Editing an antibody against Shewanella N(4)-acetylcytidine amidohydrolase

The target was N(4)-acetylcytidine amidohydrolase from Shewanella sp.: MLTKITFFERFEQDILSGAKTITLRDEAESHVFAGQILPVSTFEDDRWFCDIEVIEVVPVLFSELTEQHAAQENMTLPELRRVIQEIYPGLEQLFQIRFCLVQ

The starting design was an antibody Fv: VH: QLQLQESGPGLVKPSETLTLTCTVSGGSVSSSGSDSVWIRQPPGKGLEWIGHIDYRGNTYYNPSLKSRVTVSVDTSKNQFSLKLNSVAATDTALYYCARLLMFFDIVRIDIWGQGTLVTVSS VL: QSALTQPASVSGSPGQSITISCTGTSSDIGGSEGVSWYQQHPGKAPELMIYKVSERPSGVSDRFSGSKSGNTASLTISGLQAEDEADYYCSSYAGGNTVVFGGGTKLTVL

The two are predicted to dock like this:
């Protein structure tokens, strides 16, 4: 089980404002559960900036990615599929994590 | 598939402005998973980050160059550009444009142009 | 300006293993997951060999491996081959959206 989760600094304000509540992750970063509280730090220098609560974790097949999944990553669907294939050639499954900010 | 090609003058006079353009093909210059990056390498020396621009238009610059540098995007031409004001001999370098992939928990500069040599000389 | 510290040169014989170090601070190597390594042959653009400390992009030989301990990252090349002779740069994506490079290491294969 993960004991923390990181995001790029560029997403910090989106998370703190509630504008970003979903992230798409590979299997290695999918080992979380509904109700779990996770400290969040920056990818760039491991600076804590909030806690989140995991609301749900939903497996998503690569072949079944939608325009909505891509829009949540601020991409078109072709762009999302291309980036995933560049990083993870042959990857078949991703995980969508929905979360909310803990105060 | 994604390819980057630098273009611009090979020779610039001291105190003038260097302008370089990077043409992106096989993909979009504006994507949340990719930043557009300029890096240079003086002859016989190491790599130096100049700056980059993210999908929202935020720019980030090497503090040593910040007062003289501007990076911008033209989505209609699928290009991004570097302007470096008030050049001196120490700005002579091979200039690269590159893609900084930022997605999930991945950051890497994985696609580079071939580089264009810029000489600053009177 | 901050730079990551690499040895100026390293050498090895074919078939041996060598390690190139990259030392920074807690703000650029220690705390960052975005540590990368680049290989540059003469007259060529740099090529990504390692990202996220230890990950290899598709197509890069498993002879290349990366690690980090404290504020020092390491690139290890096993089974050294003549084509591994090149310049190697470490890099970090650090706080404030900054990119930091090491000074580079020339690898000679004897």
């Amino acid at each position: 089980m993960l004991t923390k989760i990181t995001f790029f600094e560029r997403f910090e304000q989106d998370i703190l404002s509630g504008a970003k509540t979903i992230t798409l992750r590979d299997e290695a970063e999918s080992h979380v559960f509904a109700g779990q509280i996770l400290p969040v730090s920056t990818f760039e220098d491991d600076r804590w900036f909030c806690d989140i609560e995991v609301i749900e974790v939903v497996p998503v097949l690569f072949s079944e990615l939608t325009e909505q999944h891509a829009a949540q990553e601020n991409m078109t669907l072709p762009e999302l599929r291309r980036v995933i294939q560049e990083i993870y050639p042959g990857l078949e499954q991703l995980f969508q994590i929905r979360f909310c900010l803990v105060q | 598939q994604l390819q980057l090609q630098e273009s611009g003058p090979g020779l610039v006079k001291p105190s003038e402005t260097l302008t370089l353009t990077c043409t992106v093909s096989g993909g979009s210059v504006s994507s949340s998973g990719s930043d557009s990056v300029w890096i240079r390498q003086p002859p016989g020396k190491g790599l130096e980050w100049i700056g980059h621009i993210d999908y929202r238009g935020n720019t980030y610059y090497n503090p040593s160059l910040k007062s003289r540098v501007t990076v911008s995007v033209d989505t209609s031409k699928n290009q991004f550009s570097l302007k470096l004001n008030s050049v001196a001999a120490t700005d002579t370098a091979l200039y690269y444009c590159a893609r900084l992939l930022m997605f999930f928990d991945i950051v890497r500069i994985d696609i580079w142009g071939q580089g264009t040599l810029v000489t600053v000389s009177s | 300006q901050s730079a990551l510290t690499q040895p100026a040169s390293v050498s090895g014989s074919p078939g041996q293993s060598i390690t190139i170090s990259c030392t920074g601070t807690s703000s650029d190597i220690g705390g960052s997951e975005g540590v990368s390594w680049y290989q540059q042959h003469p007259g060529k653009a740099p090529e990504l060999m390692i990202y996220k400390v230890s990950e290899r992009p598709s197509g890069v030989s498993d002879r290349f491996s990366g690690s980090k301990s404290g504020n020092t990252a390491s690139l290890t090349i096993s089974g050294l081959q003549a084509e591994d002779e090149a310049d190697y740069y470490c890099s970090s994506y650090a706080g404030g959206n900054t990119v930091v490079f090491g000074g580079g290491t020339k690898l000679t294969v004897l």

All structures and changes in binding described here are a computer model's predictions, not experimental observations. Antibody residues are marked HC (heavy chain) or LC (light chain), and unmarked residues belong to the target. Numbering is sequential along each chain.

The third HC loop supplied most of the starting design's hydrophobic contact. HC F103 lay against E73, M75, L80, V83, I84 and I87, while HC F104 met L24, R25, Y88 and L94. HC M102 and HC V107 shared F8, HC D105 sat by F43 and E29, and HC I106 rested on I87. Salt bridges joined HC D35 to R10, HC R56 to D14 and HC R99 to E86. The LC lay along F43, E44 and D46.

1. HC M102→D + HC R108→L made the design far less likely to bind, by the model. The methionine had rested on F8 and R10, and the arginine had grazed E86 and I87. The mutant could not be placed reliably, so its contacts offered no explanation. Putting a charge against an aromatic ring may have been costly, but either edit could have been responsible.

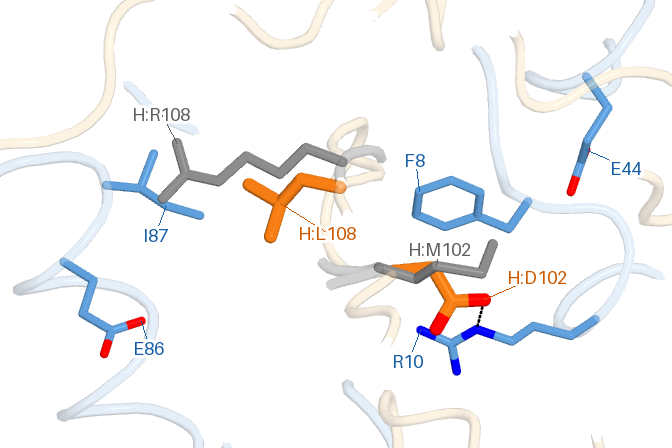
HC M102→D + HC R108→L near F8, R10, E86 and I87, with old side chains gray, new ones orange and target residues blue. Here and below, any dashes link polar atoms that lie close in one sampled model; some don't hold up in repeat predictions, and the text doesn't count them.

2. HC R108→S + LC G95→S was inferior to the starting design by the score. The LC serine gained a hydrogen bond to E9, but the HC serine made no lasting contact, and neighboring HC V107 came off F8. Removing the arginine may have disturbed the loop more than the new bond could repay.

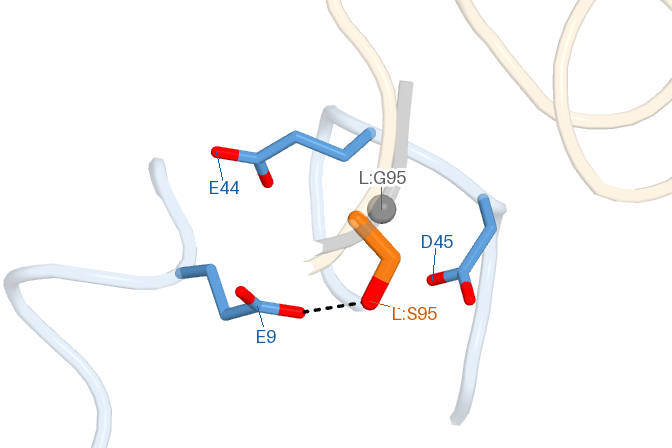
LC G95→S beside E9, E44 and D45.

3. HC F104→M + LC G31→A was predicted to be slightly helpful and became the running best. Methionine kept the ring's partners, L24, R25, Y88 and L94, and also reached D26, perhaps because a flexible chain followed this surface more closely. The LC alanine traded a backbone hydrogen bond with D46 for packing against D45. Either edit could have supplied the small gain.

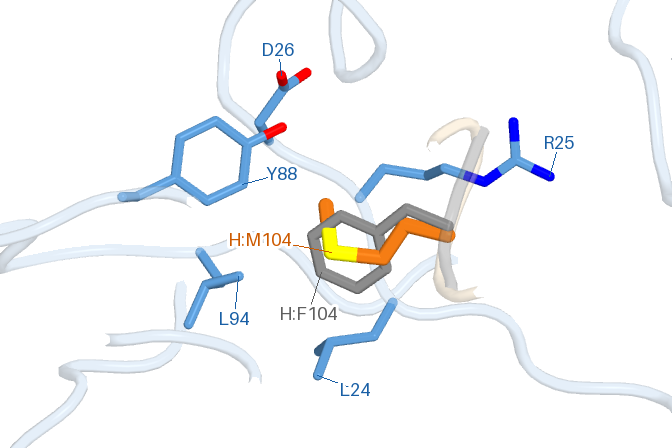
HC F104→M among L24, R25, D26, Y88 and L94.

4. LC G34→M + LC Y93→R left the score about level with the running best and was not kept. Methionine settled against F43 and E44, where glycine had only brushed F43, while arginine gave up most of the tyrosine's contact with E44. The salt bridge from HC D35 to R10 also disappeared, so gains and losses may have canceled.

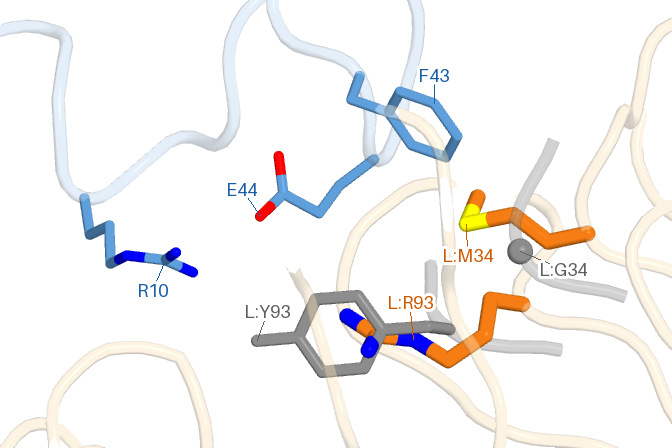
LC G34→M + LC Y93→R near R10, F43 and E44.

5. HC M104→F + LC V35→I was predicted to be harmful. The restored phenylalanine lost contact with D26, and neither side chain at LC position 35 engaged the target. This supported a preference for methionine at HC position 104, although an indirect effect of the LC edit remained possible.

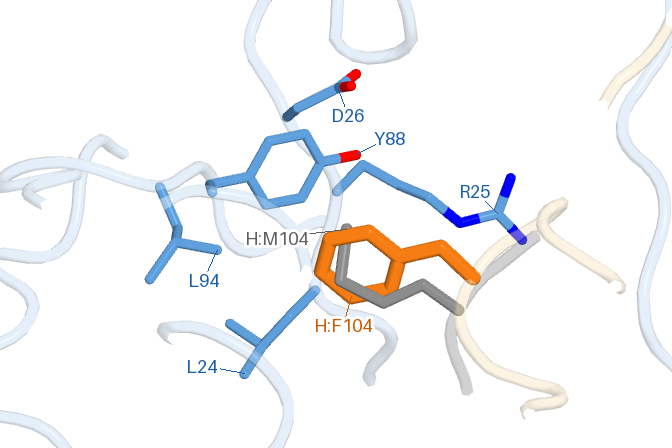
HC M104→F with L24, R25, D26, Y88 and L94.

6. With HC D35→Y + HC F103→M, the mutant was far inferior by the score. Neutral tyrosine could not preserve the aspartate's salt bridge to R10, and methionine missed L80 and I84, which the phenylalanine had reached. Losing a charge pair and hydrophobic coverage together plausibly explained the drop, though their shares were unknown.

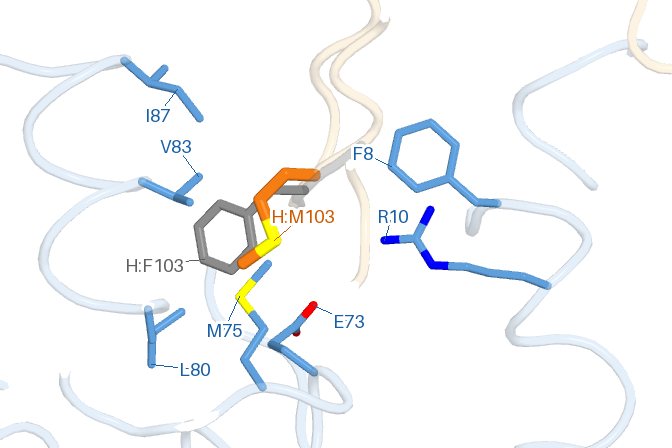
HC F103→M beside E73, M75, L80, V83 and I87.

7. HC R108→K alone made binding far less likely, by the model. Arginine had only skimmed E86 and I87, and lysine still skimmed E86, so the direct contacts did not explain so large an effect. Elsewhere, HC S32 lost its hydrogen bond to the E73 backbone. Positive charge was evidently not enough, and arginine's flat, hydrogen-bonding tip may have helped hold the loop in shape.

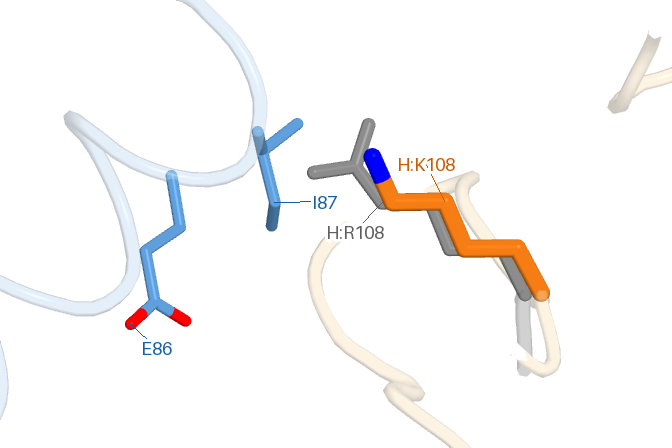
HC R108→K next to E86 and I87.

8. HC R108→M was inferior to the running best by the score. Of the arginine's faint contacts, only that with I87 remained, and HC M104 slipped off L94. A long, uncharged chain thus failed to substitute too. It did less damage than lysine, again suggesting that something beyond charge mattered.

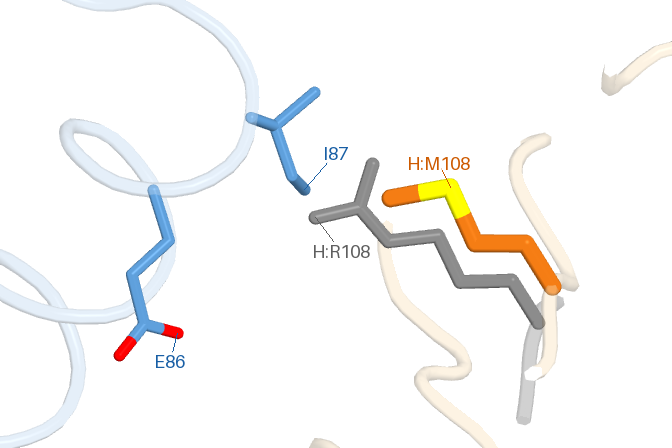
HC R108→M alongside E86 and I87.

9. The model predicted HC M104→W + HC V107→M to be harmful. Both larger side chains kept their predecessors' partners, and tryptophan added a hydrogen bond to the L24 backbone. However, HC F103 lost contact with E73. The extra bulk may have crowded the loop, though the contacts gave no clear cause.

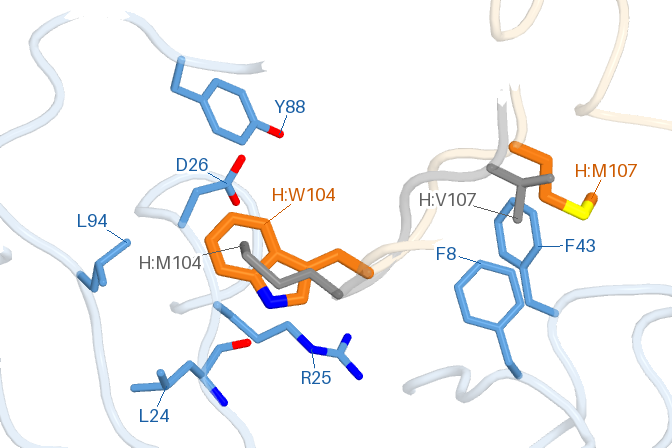
HC M104→W + HC V107→M among F8, L24, F43, Y88 and L94.

10. HC S31→H made the design more likely to bind, by the model, and was carried into the running best. Serine had hardly reached E79, whereas histidine lay against both M75 and E79. Its polar ring probably suited a spot where a hydrophobic side chain adjoined an acidic one. Made alone, this edit could be credited with the gain.

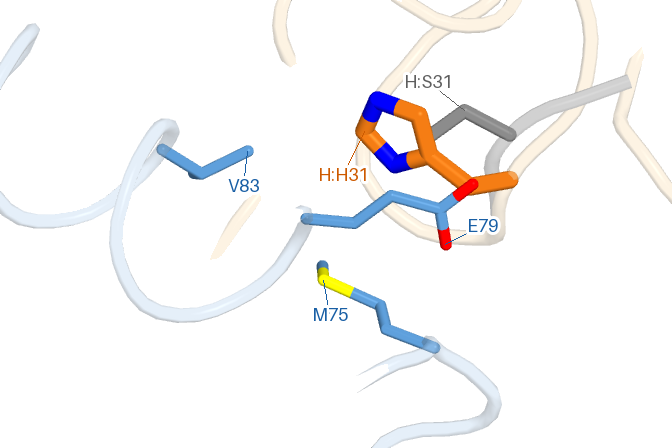
HC S31→H near M75, E79 and V83.

11. HC F103→I + LC N97→G was predicted to be harmless but brought no gain, and was dropped. Isoleucine retained only M75 and V83 from the ring's broad footprint, and glycine shed faint contacts with R10 and E44. A new hydrogen bond from LC E33 to T6 may have compensated. In this pairing, at least, the aromatic ring was dispensable.

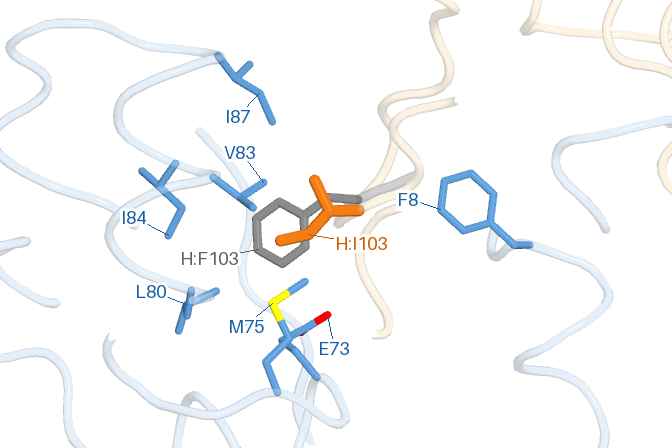
HC F103→I with E73, M75, L80, V83, I84 and I87.

12. After HC G33→Y + HC R56→G, binding was about as likely as before, by the model, and the running best stood. Tyrosine covered M75 and V83, where glycine had offered almost nothing. Removing the arginine cost a salt bridge to D14 and a hydrogen bond to the R10 backbone, which may have offset the added packing.

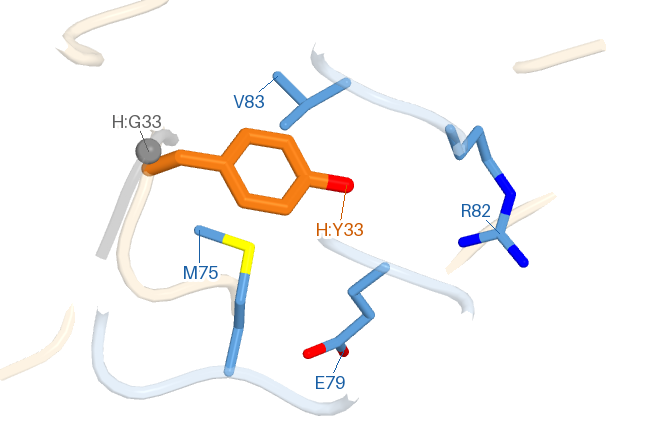
HC G33→Y beside M75, E79, R82 and V83.

13. HC G33→A + HC D105→N was superior by the score, and both edits entered the running best. Alanine's methyl group reached V83. The aspartate had sat close to the similarly charged E29, whereas asparagine stayed on F43 and hydrogen-bonded to both the side chain and backbone of T6. A neutral amide of similar size probably helped by relieving repulsion and supplying a hydrogen-bond donor, although this mutant alone could not separate the edits.

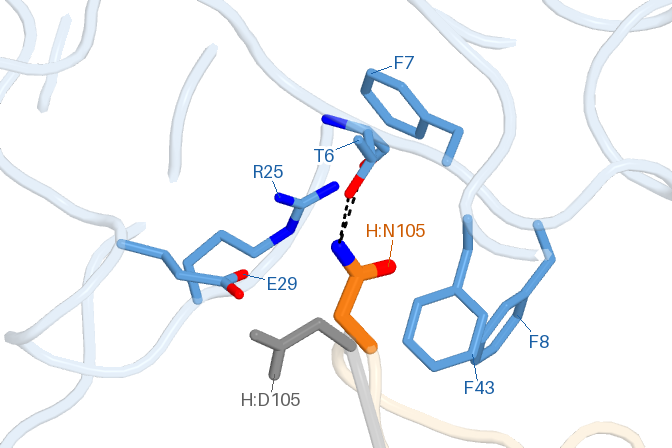
HC D105→N near T6, E29 and F43.

14. HC N105→D + HC R108→P was predicted to be very harmful. Aspartate exchanged the bonds to T6 for one to Y88 and put negative charge near D26 and E29. Proline removed the hydrogen bond that HC R108 made to the E86 backbone in the running best, and its rigid ring may have distorted the loop. Both edits were plausible liabilities.

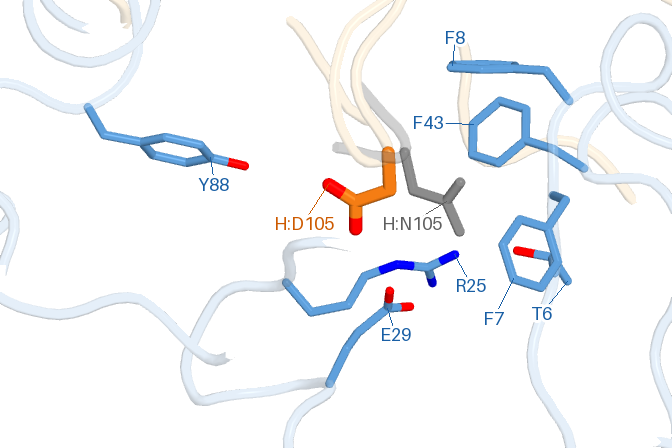
HC N105→D with T6, E29, F43 and Y88.

15. The mutant HC N105→D + HC I106→S was far less likely to bind, by the model. Aspartate again lost T6 and faced E29, while serine still touched I87 with much less hydrophobic surface to offer. Two large setbacks sharing the aspartate pointed toward its charge, although each included a second edit.

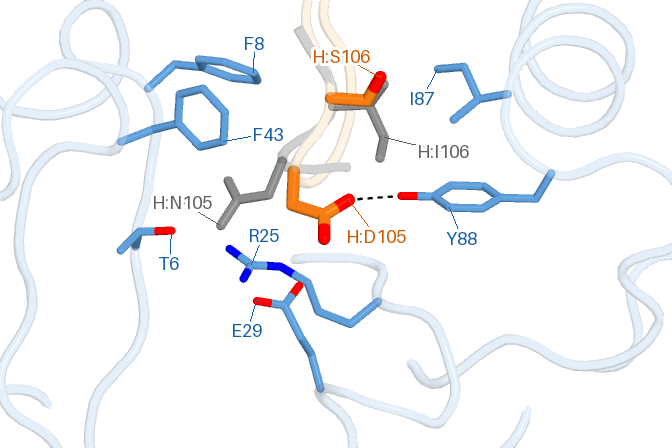
HC N105→D + HC I106→S near T6, E29, I87 and Y88.

16. HC M102→W + HC M104→L came out inferior by the score. Tryptophan met the same F8 and R10 as methionine had, and leucine exchanged D26 for Y88. Meanwhile, HC I106 left I87 and HC A33 left V83. A bulky ring or a branched chain may have shifted a loop that sat better with flexible methionines.

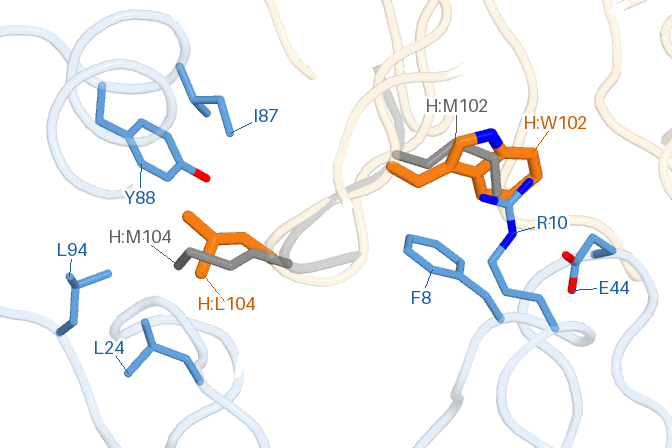
HC M102→W + HC M104→L among F8, R10, L24, Y88 and L94.

17. HC H31→Y + LC N97→H made little difference to the score and was not retained. Tyrosine covered M75 and E79 as histidine had, suggesting that either ring could serve. The LC histidine preserved a hydrogen bond to E9 and added packing against E9 and E44, but HC N105 lost its bond to the T6 backbone.

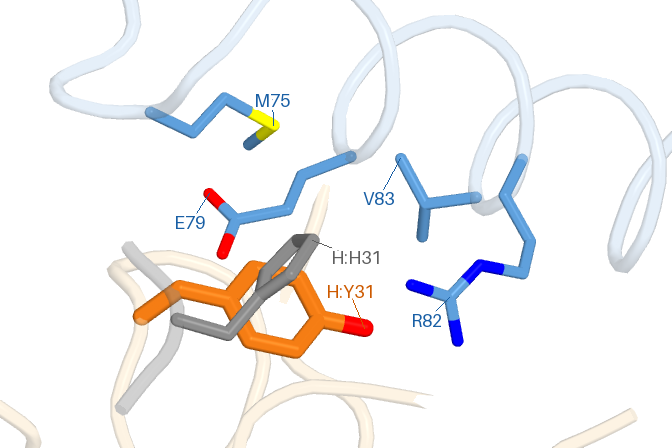
HC H31→Y beside M75, E79, R82 and V83.

18. HC H31→S + HC I106→S was predicted to be harmful. At HC position 31, a hydrogen bond to E79 replaced the ring's packing on M75 and E79. At HC position 106, serine only grazed F8 and I87, where isoleucine had rested against I87. A small polar group was probably a poor match for that hydrophobic neighbor.

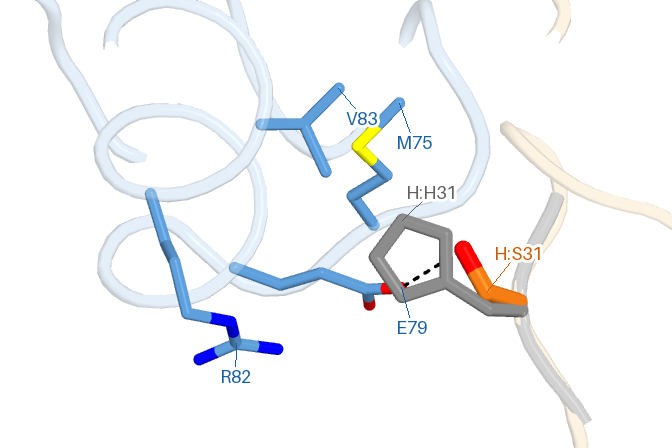
HC H31→S near M75, E79, R82 and V83.

19. HC H31→S + HC A33→G was about as likely to bind as the running best, by the model, and did not replace it. Serine again bonded to E79, and glycine lost V83. Despite its earlier benefit, the histidine now seemed dispensable. This suggested that HC D105→N had supplied most of the gain in mutant 13, and HC I106→S much of the loss in mutant 18.

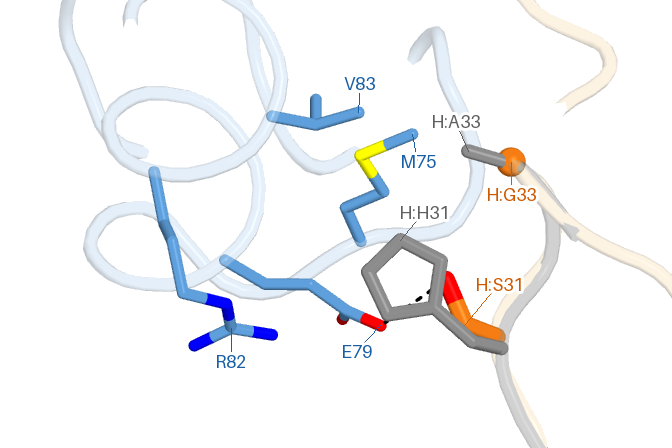
HC H31→S + HC A33→G with M75, E79, R82 and V83.

The overall best was mutant 13, which was far more likely to bind than the starting design, by the model. It carried HC S31→H + HC G33→A + HC F104→M + HC D105→N + LC G31→A, and its interface was predicted with confidence.

Its sequence was: VH: QLQLQESGPGLVKPSETLTLTCTVSGGSVSHSASDSVWIRQPPGKGLEWIGHIDYRGNTYYNPSLKSRVTVSVDTSKNQFSLKLNSVAATDTALYYCARLLMFMNIVRIDIWGQGTLVTVSS VL: QSALTQPASVSGSPGQSITISCTGTSSDIGASEGVSWYQQHPGKAPELMIYKVSERPSGVSDRFSGSKSGNTASLTISGLQAEDEADYYCSSYAGGNTVVFGGGTKLTVL

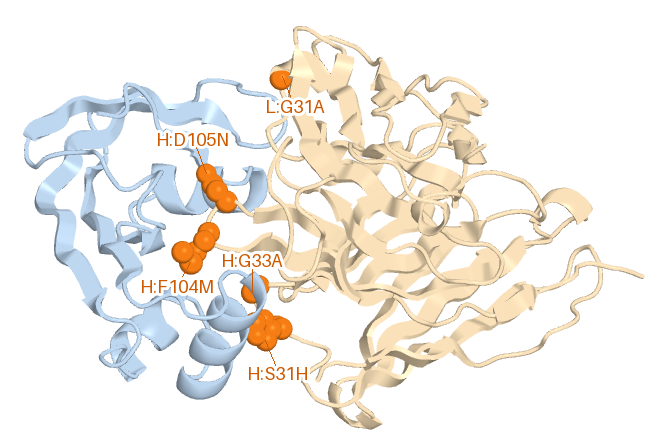
The whole final complex, with the target pale blue, the binder pale orange and side chains that differ from the start as orange spheres.

Against this target, the predictions favored a largely hydrophobic third HC loop with a neutral hydrogen-bonding residue, HC N105, facing T6 beside the acidic E29. They favored flexible methionine at HC position 104 against L24, R25, D26 and L94, and hydrophobic side chains at HC position 102 for F8, HC position 103 for M75 and V83, and HC position 106 for I87. Arginine was preferred at HC position 108 despite its sparse contacts. A ring at HC position 31 helped in one setting but appeared optional later, and the best design retained the salt bridges to R10, D14 and E86.

The predictions argued most directly against replacing HC R108, even with lysine. With less certainty, because the edits came in pairs, they also disfavored aspartate at HC positions 102 and 105, tryptophan at HC positions 102 and 104, and serine in place of HC I106.